# Shaping a minibinder for 6-carboxy-5,6,7,8-tetrahydropterin synthase

The target is 6-carboxy-5,6,7,8-tetrahydropterin synthase.

Target sequence: MSIRIMRRFTFCAGHRLVGHEGKCQNLHGHNYVLEVYVTGEEQDAIGRILDFKQLKTRCKNWIDENWDHTFVLWEKDQNGLDAIRSSEPHRIYELESNPTAENMAKHFLEKICPSILGDSGATAYKVRLWESEETYAEVELD

Starting binder sequence: DEEAAETEATVERHLENPGPNLSLIVFNFYLALQRSPPGSPAYERNRRFFDRLWEKMRETSEDSESYRYLARLFR

Every structure here, and every verdict on whether a mutation helps, hurts or preserves binding, is computed rather than measured.

## 1. E6T and L24A

Problem: Binder E6 only grazes target S86, while L24, on binder helix 2, nestles among target R16, F71, G80 and I84. What happens with E6T and L24A?

Solution: The variant underperforms the start by a wide margin in silico, and no reliable bound structure emerges. Alanine probably leaves a gap where leucine fills a largely hydrophobic patch, though E6T may contribute. The start remains the working design.

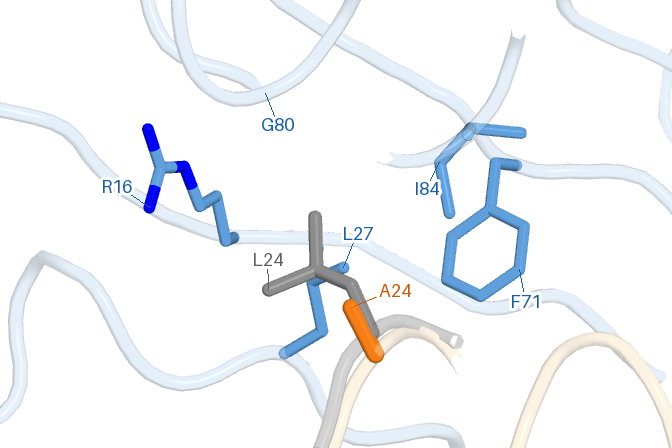
L24A beside target R16, F71 and I84, with the old side chain in gray, the new one in orange and target residues in blue. Each close-up shows one of several predicted models, with close polar atoms joined by dashes; the text counts only contacts that most of the models share.

## 2. E3K and L24Y

Problem: Binder E3 lies against target E88, another negative residue, and binder L24 occupies the patch around target F71. How does E3K fare together with L24Y?

Solution: In silico, this pair underperforms badly and is dropped. The binder cannot be placed with confidence. Lysine should complement target E88, so the likelier problem is a tyrosine too bulky or polar for the leucine's site.

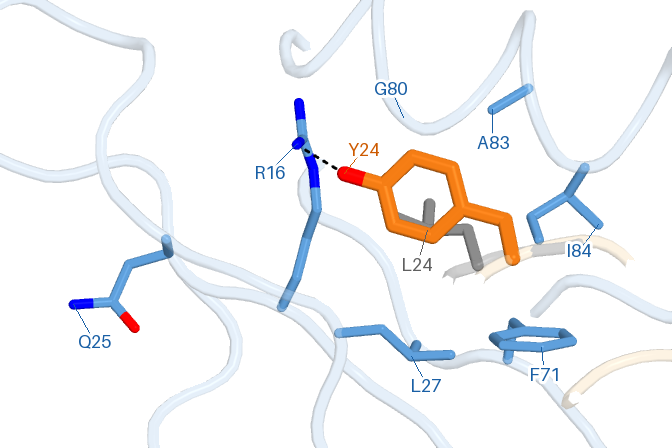
L24Y among target R16, L27, F71 and I84.

## 3. E3Y and T10R

Problem: On binder helix 1, E3 touches target E88, and T10 rests on target S86 and hydrogen-bonds to its backbone. What do E3Y and T10R do?

Solution: They underperform heavily in silico, so neither stays. No dependable pose is available to inspect. A long arginine may be unable to reproduce threonine's close backbone bond, but the tyrosine could also be responsible.

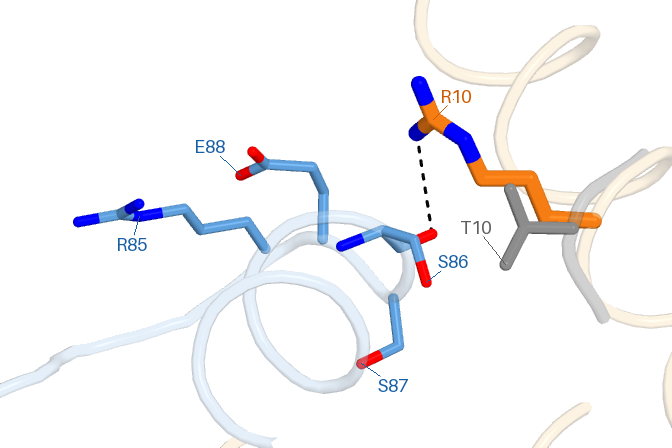
T10R near target R85, S86, S87 and E88.

## 4. F27M and Y69S

Problem: Binder F27 meets target A13, G14, L27, G29 and F71. Binder Y69 lies on target H28 and G29, hydrogen-bonding to the G29 backbone and to H30. What follows from F27M and Y69S?

Solution: This variant outperforms the start by a large margin in silico and becomes the working design. Binder M27 retains target G14, L27 and F71, while binder S69 keeps the H28 contact and G29 backbone bond. Elsewhere, binder L31 gains target F71 and binder L73 gains target C12. Slimmer side chains may let helices 2 and 4 settle better, although neither mutation can be credited alone.

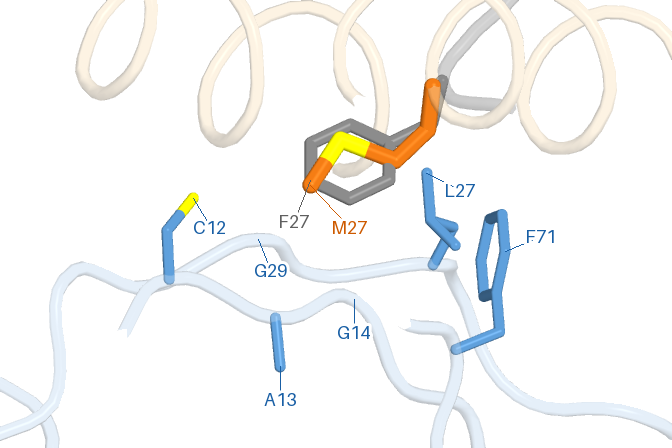
F27M with target A13, G14, L27, G29 and F71.

## 5. L31A and R35K

Problem: Binder L31 covers target H69, T70 and F71. Binder R35 hydrogen-bonds to the target H69 backbone and touches the similarly charged target R91. How do L31A and R35K compare?

Solution: The working design far outperforms them in silico and stays. The variant has no trustworthy bound arrangement. Plausibly, alanine gives up hydrophobic contact while lysine keeps the charge repulsion without arginine's hydrogen-bonding geometry.

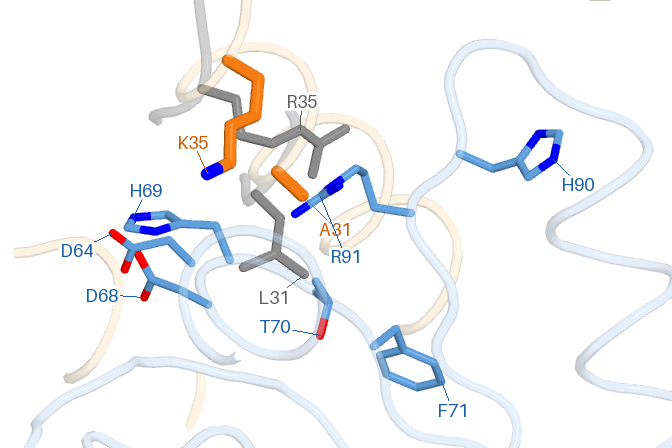
R35K and L31A facing target H69, T70, F71 and R91.

## 6. E6W and M27I

Problem: Binder E6 brushes target S86, and binder M27 contacts target G14, L27 and F71. What is the effect of E6W with M27I?

Solution: The variant underperforms in silico and is set aside. Binder W6 leans on target S86, and binder I27 trades target G14 for H28. Despite some gains nearby, binder N28 loses target H90, and binder S66 loses its bond to the target L27 backbone. Branched isoleucine may fit less easily than flexible methionine, though tryptophan could also shift the binder.

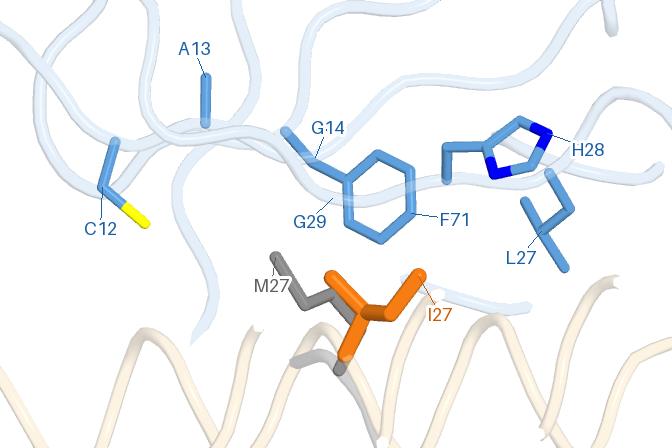
M27I beside target G14, L27, H28 and F71.

## 7. L24A and S69P

Problem: Binder L24 now touches target R16, L27 and F71, while binder S69 meets target H28 and bonds to the G29 backbone. Where do L24A and S69P lead?

Solution: The pair underperforms severely in silico and is discarded, with no convincing complex predicted. Alanine again removes hydrophobic bulk, and proline may distort helix 4 besides removing serine's hydroxyl. Either could be enough.

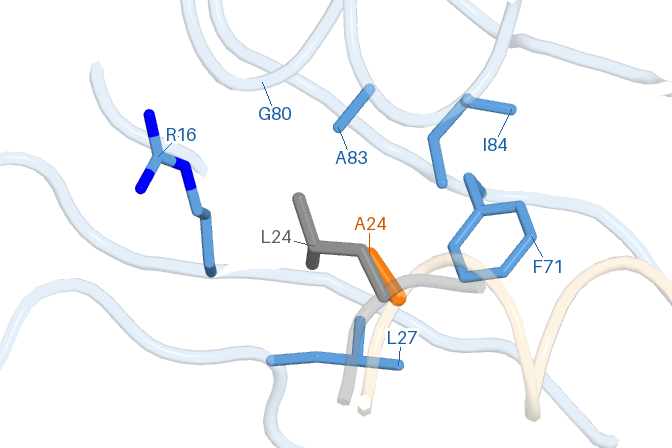
L24A opposite target R16, L27 and F71.

## 8. T7I and L73E

Problem: Binder T7 touches target S87 and hydrogen-bonds to the target E88 backbone. Binder L73 sits against target C12, G29 and H30. What comes of T7I and L73E?

Solution: In silico the variant greatly underperforms, leaving the working design unchanged. Its position on the target is uncertain. Isoleucine cannot make a side-chain hydrogen bond, and glutamate may bury a charge where leucine sits comfortably.

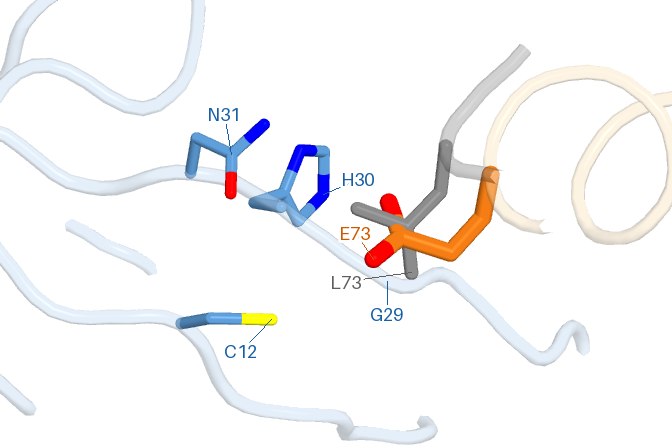
L73E near target C12, G29 and H30.

## 9. N46H and L70Q

Problem: Binder N46 just reaches target P89, and binder L70 presses against target L27. How does the design respond to N46H and L70Q?

Solution: It underperforms sharply in silico, and the variant is rejected. The prediction settles on no clear pose. Polar glutamine may spoil a leucine-to-leucine contact, but this pair alone cannot separate the two mutations.

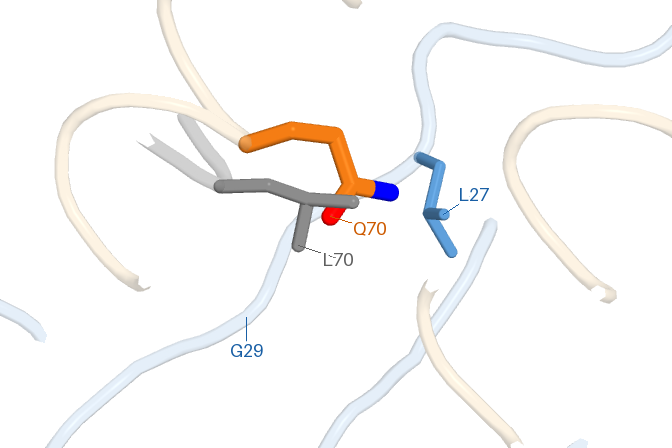
L70Q beside target L27 and G29.

## 10. Q34I and E65M

Problem: Binder Q34 touches target H69. Binder E65 lies against target N26 and H28, with a hydrogen bond to H28. What do Q34I and E65M bring?

Solution: This pair underperforms in silico and is not kept. Binder I34 still meets target H69, but binder M65 retains only target N26. Losing the polar link to target H28 is a reasonable explanation.

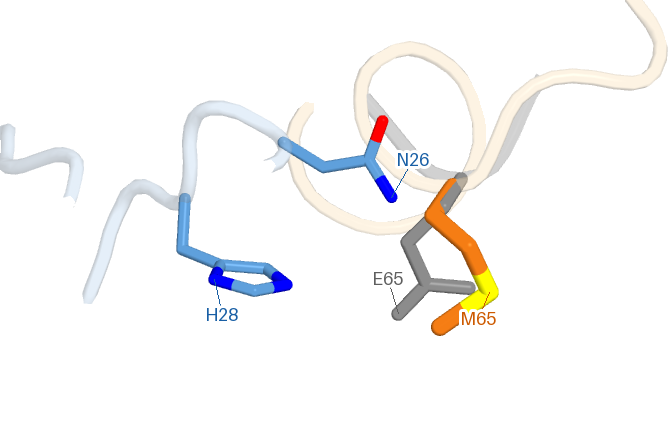
E65M with target N26 and H28.

## 11. M27F and L31F

Problem: Binder M27 contacts target G14, L27 and F71, and binder L31, a helical turn away, contacts target H69, T70 and F71. What results from M27F and L31F?

Solution: By a wide margin, the variant underperforms in silico, so the working design stands. Binder F27 exchanges target G14 for G29, while binder F31 reaches target C12 and A13 but leaves F71. Two neighbouring rings may crowd this face of helix 2.

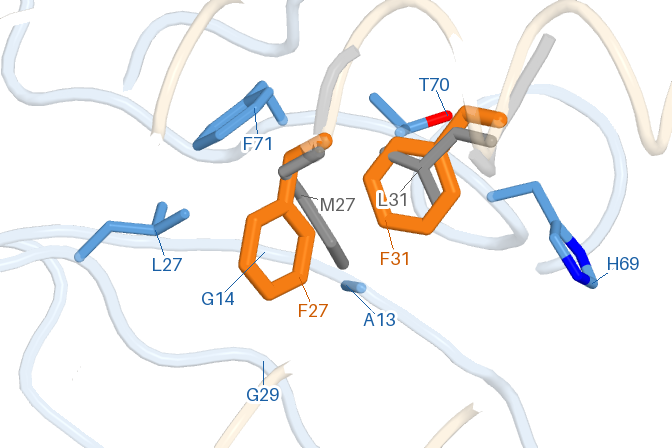
L31F and M27F among target A13, L27, H69, T70 and F71.

## 12. E6R and N46H

Problem: Binder E6 and N46 make only glancing contact with target S86 and P89, respectively. How do E6R and N46H fare?

Solution: The variant outperforms the working design in silico, and both mutations carry forward. Binder H46 now rests against target P89, while binder R6 still only skims S86. The histidine ring may cover proline better, and arginine may ease the negative charge near target E88; neither effect is isolated. The result also points to L70Q as the likelier problem in variant 9.

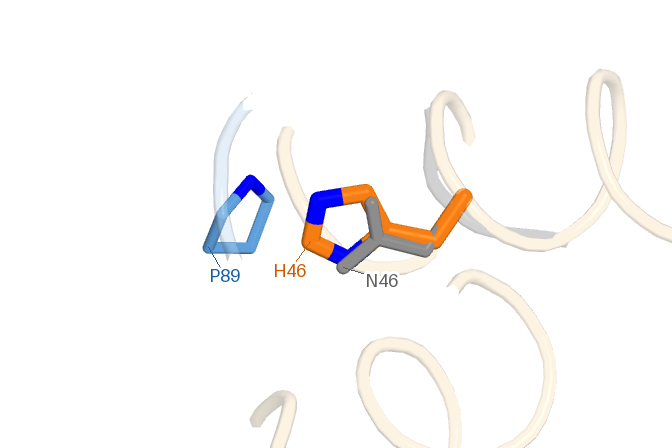
N46H next to target P89.

## 13. I25V and F29M

Problem: Binder I25 lightly touches target A83, and binder F29 lies on target S87. What happens with I25V and F29M?

Solution: Together they underperform strongly in silico and are dropped. Binder V25 and M29 merely graze target S87 and E88, respectively. Binder T7 slips from target S87 to E88, and binder T10 no longer rests on S86. The larger original residues may brace helix 1 against this stretch of the target.

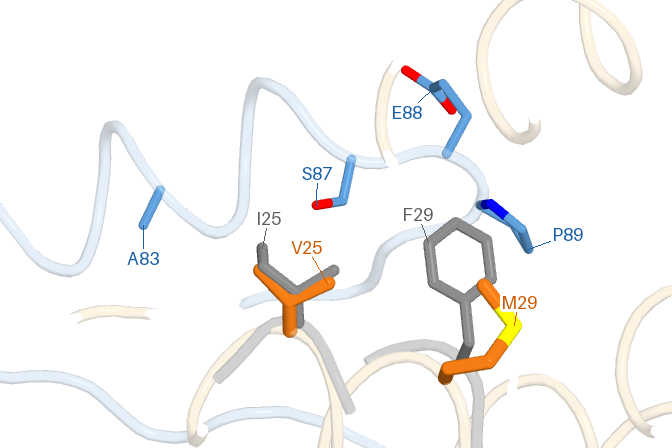
F29M and I25V near target A83, S87, E88 and P89.

## 14. L31F and S66A

Problem: Binder L31 meets target H69, T70 and F71, while binder S66 touches target L27 and bonds to its backbone. How does L31F do alongside S66A?

Solution: It underperforms in silico, and neither mutation is adopted. Binder F31 keeps leucine's partners and adds target A13. Binder A66 loses the backbone bond and touches target N26, from which binder E65 disengages. The lost hydrogen bonds may outweigh the ring's extra contact.

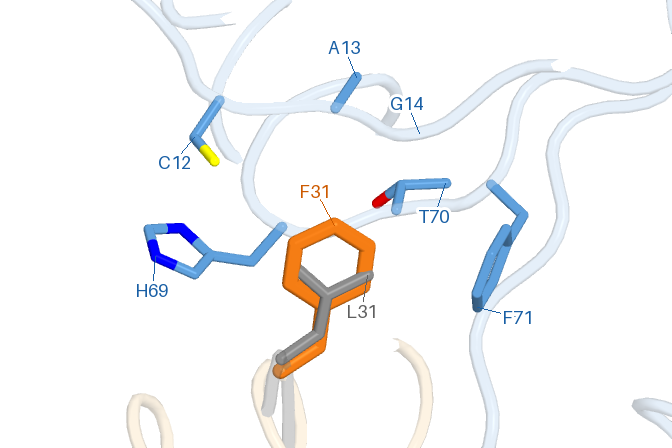
L31F facing target A13, H69, T70 and F71.

## 15. E3D and A32L

Problem: Binder E3 sits against the like-charged target E88, and binder A32 against target P89. What follows from E3D and A32L?

Solution: In silico, the variant underperforms by a lot and is discarded. Both positions keep their partners, and binder R6 gains a salt bridge to target E88. However, binder N28 loses target H90 and its bond to the P89 backbone, and binder R35 loses its bond to the target H69 backbone. Leucine may wedge helix 2 away from these loops.

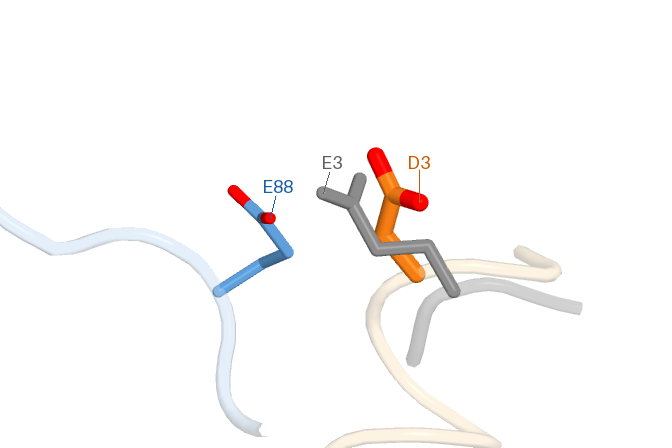
E3D beside target E88.

## 16. Q34Y and S69H

Problem: Binder Q34 contacts target H69, while binder S69 touches target H28 and bonds to the G29 backbone. What is the effect of Q34Y and S69H?

Solution: The variant roughly matches the working design in silico and does not replace it. Binder Y34 keeps the same partner, and the binder's new histidine preserves the G29 bond while leaning on target L27. Binder S23 and L24 shift from target L27 to H28, and binder M27 also leaves L27. Gains and losses appear to cancel.

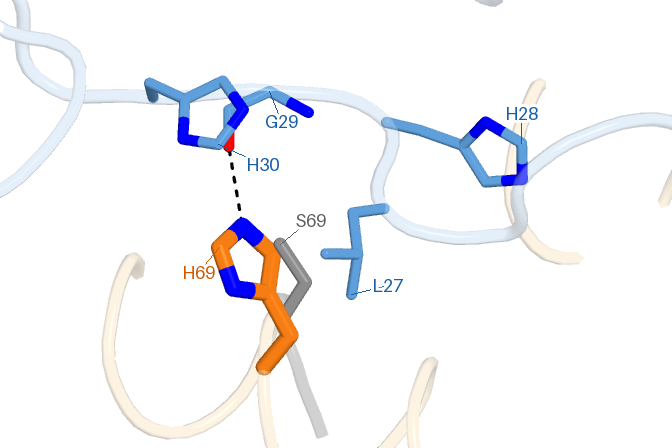
S69H with target L27, H28, G29 and H30.

## 17. S23Y and A32L

Problem: Binder S23 touches target L27, and binder A32 touches target P89. Where do S23Y and A32L lead?

Solution: The pair underperforms heavily in silico and is not retained. Binder Y23 adds hydrogen bonds to target R16 and the Q25 backbone, and binder L32 still meets P89. Yet, as in variant 15, binder N28 loses target H90 and binder R35 loses its backbone bond. That repetition implicates the shared A32L without proving it responsible.

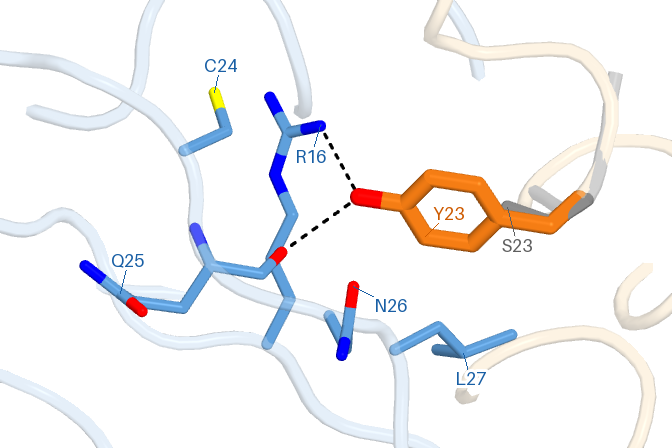
S23Y near target R16, Q25 and L27.

## The resulting design

The best design overall is variant 12, carrying E6R, F27M, N46H and Y69S. It far outperforms the start in silico, and its interface is predicted with confidence.

Final binder sequence: DEEAARTEATVERHLENPGPNLSLIVMNFYLALQRSPPGSPAYERHRRFFDRLWEKMRETSEDSESYRSLARLFR

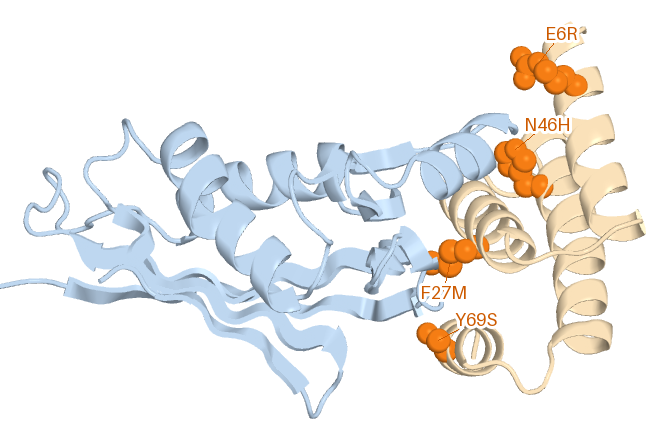
The whole final complex, with the target in pale blue, the binder in pale orange and side chains that differ from the start as orange spheres.

## What this target wants from a binder

Because the mutations come in pairs, preferences at single positions are inferences.

The predictions favor medium-sized hydrophobic side chains on binder helix 2, with L24, M27 and L31 gathered around target F71. Polar binder residues frame them: N21 bonds to target R16 and N79, N28 to the target P89 backbone, and R35 to the target H69 backbone. Target P89 appears to suit a small binder residue at 32 and a histidine at 46.

On helix 4, the predictions favor binder leucines at 70 and 73, along with hydrogen-bonding side chains at 65, 66 and 69 facing target N26 to G29. Serine or histidine seems acceptable at binder position 69. On helix 1, binder T7 and T10 hold the backbone of target E88 and S86, probably supported by binder I25 and F29.

The changes to avoid, by these predictions, are shrinking or enlarging binder L24, placing rings at both 27 and 31, adding bulk at 32, and making 70 or 73 polar. Existing hydrogen bonds to the target's backbone deserve particular care, since variants that lose them underperform in silico even when they gain contacts elsewhere.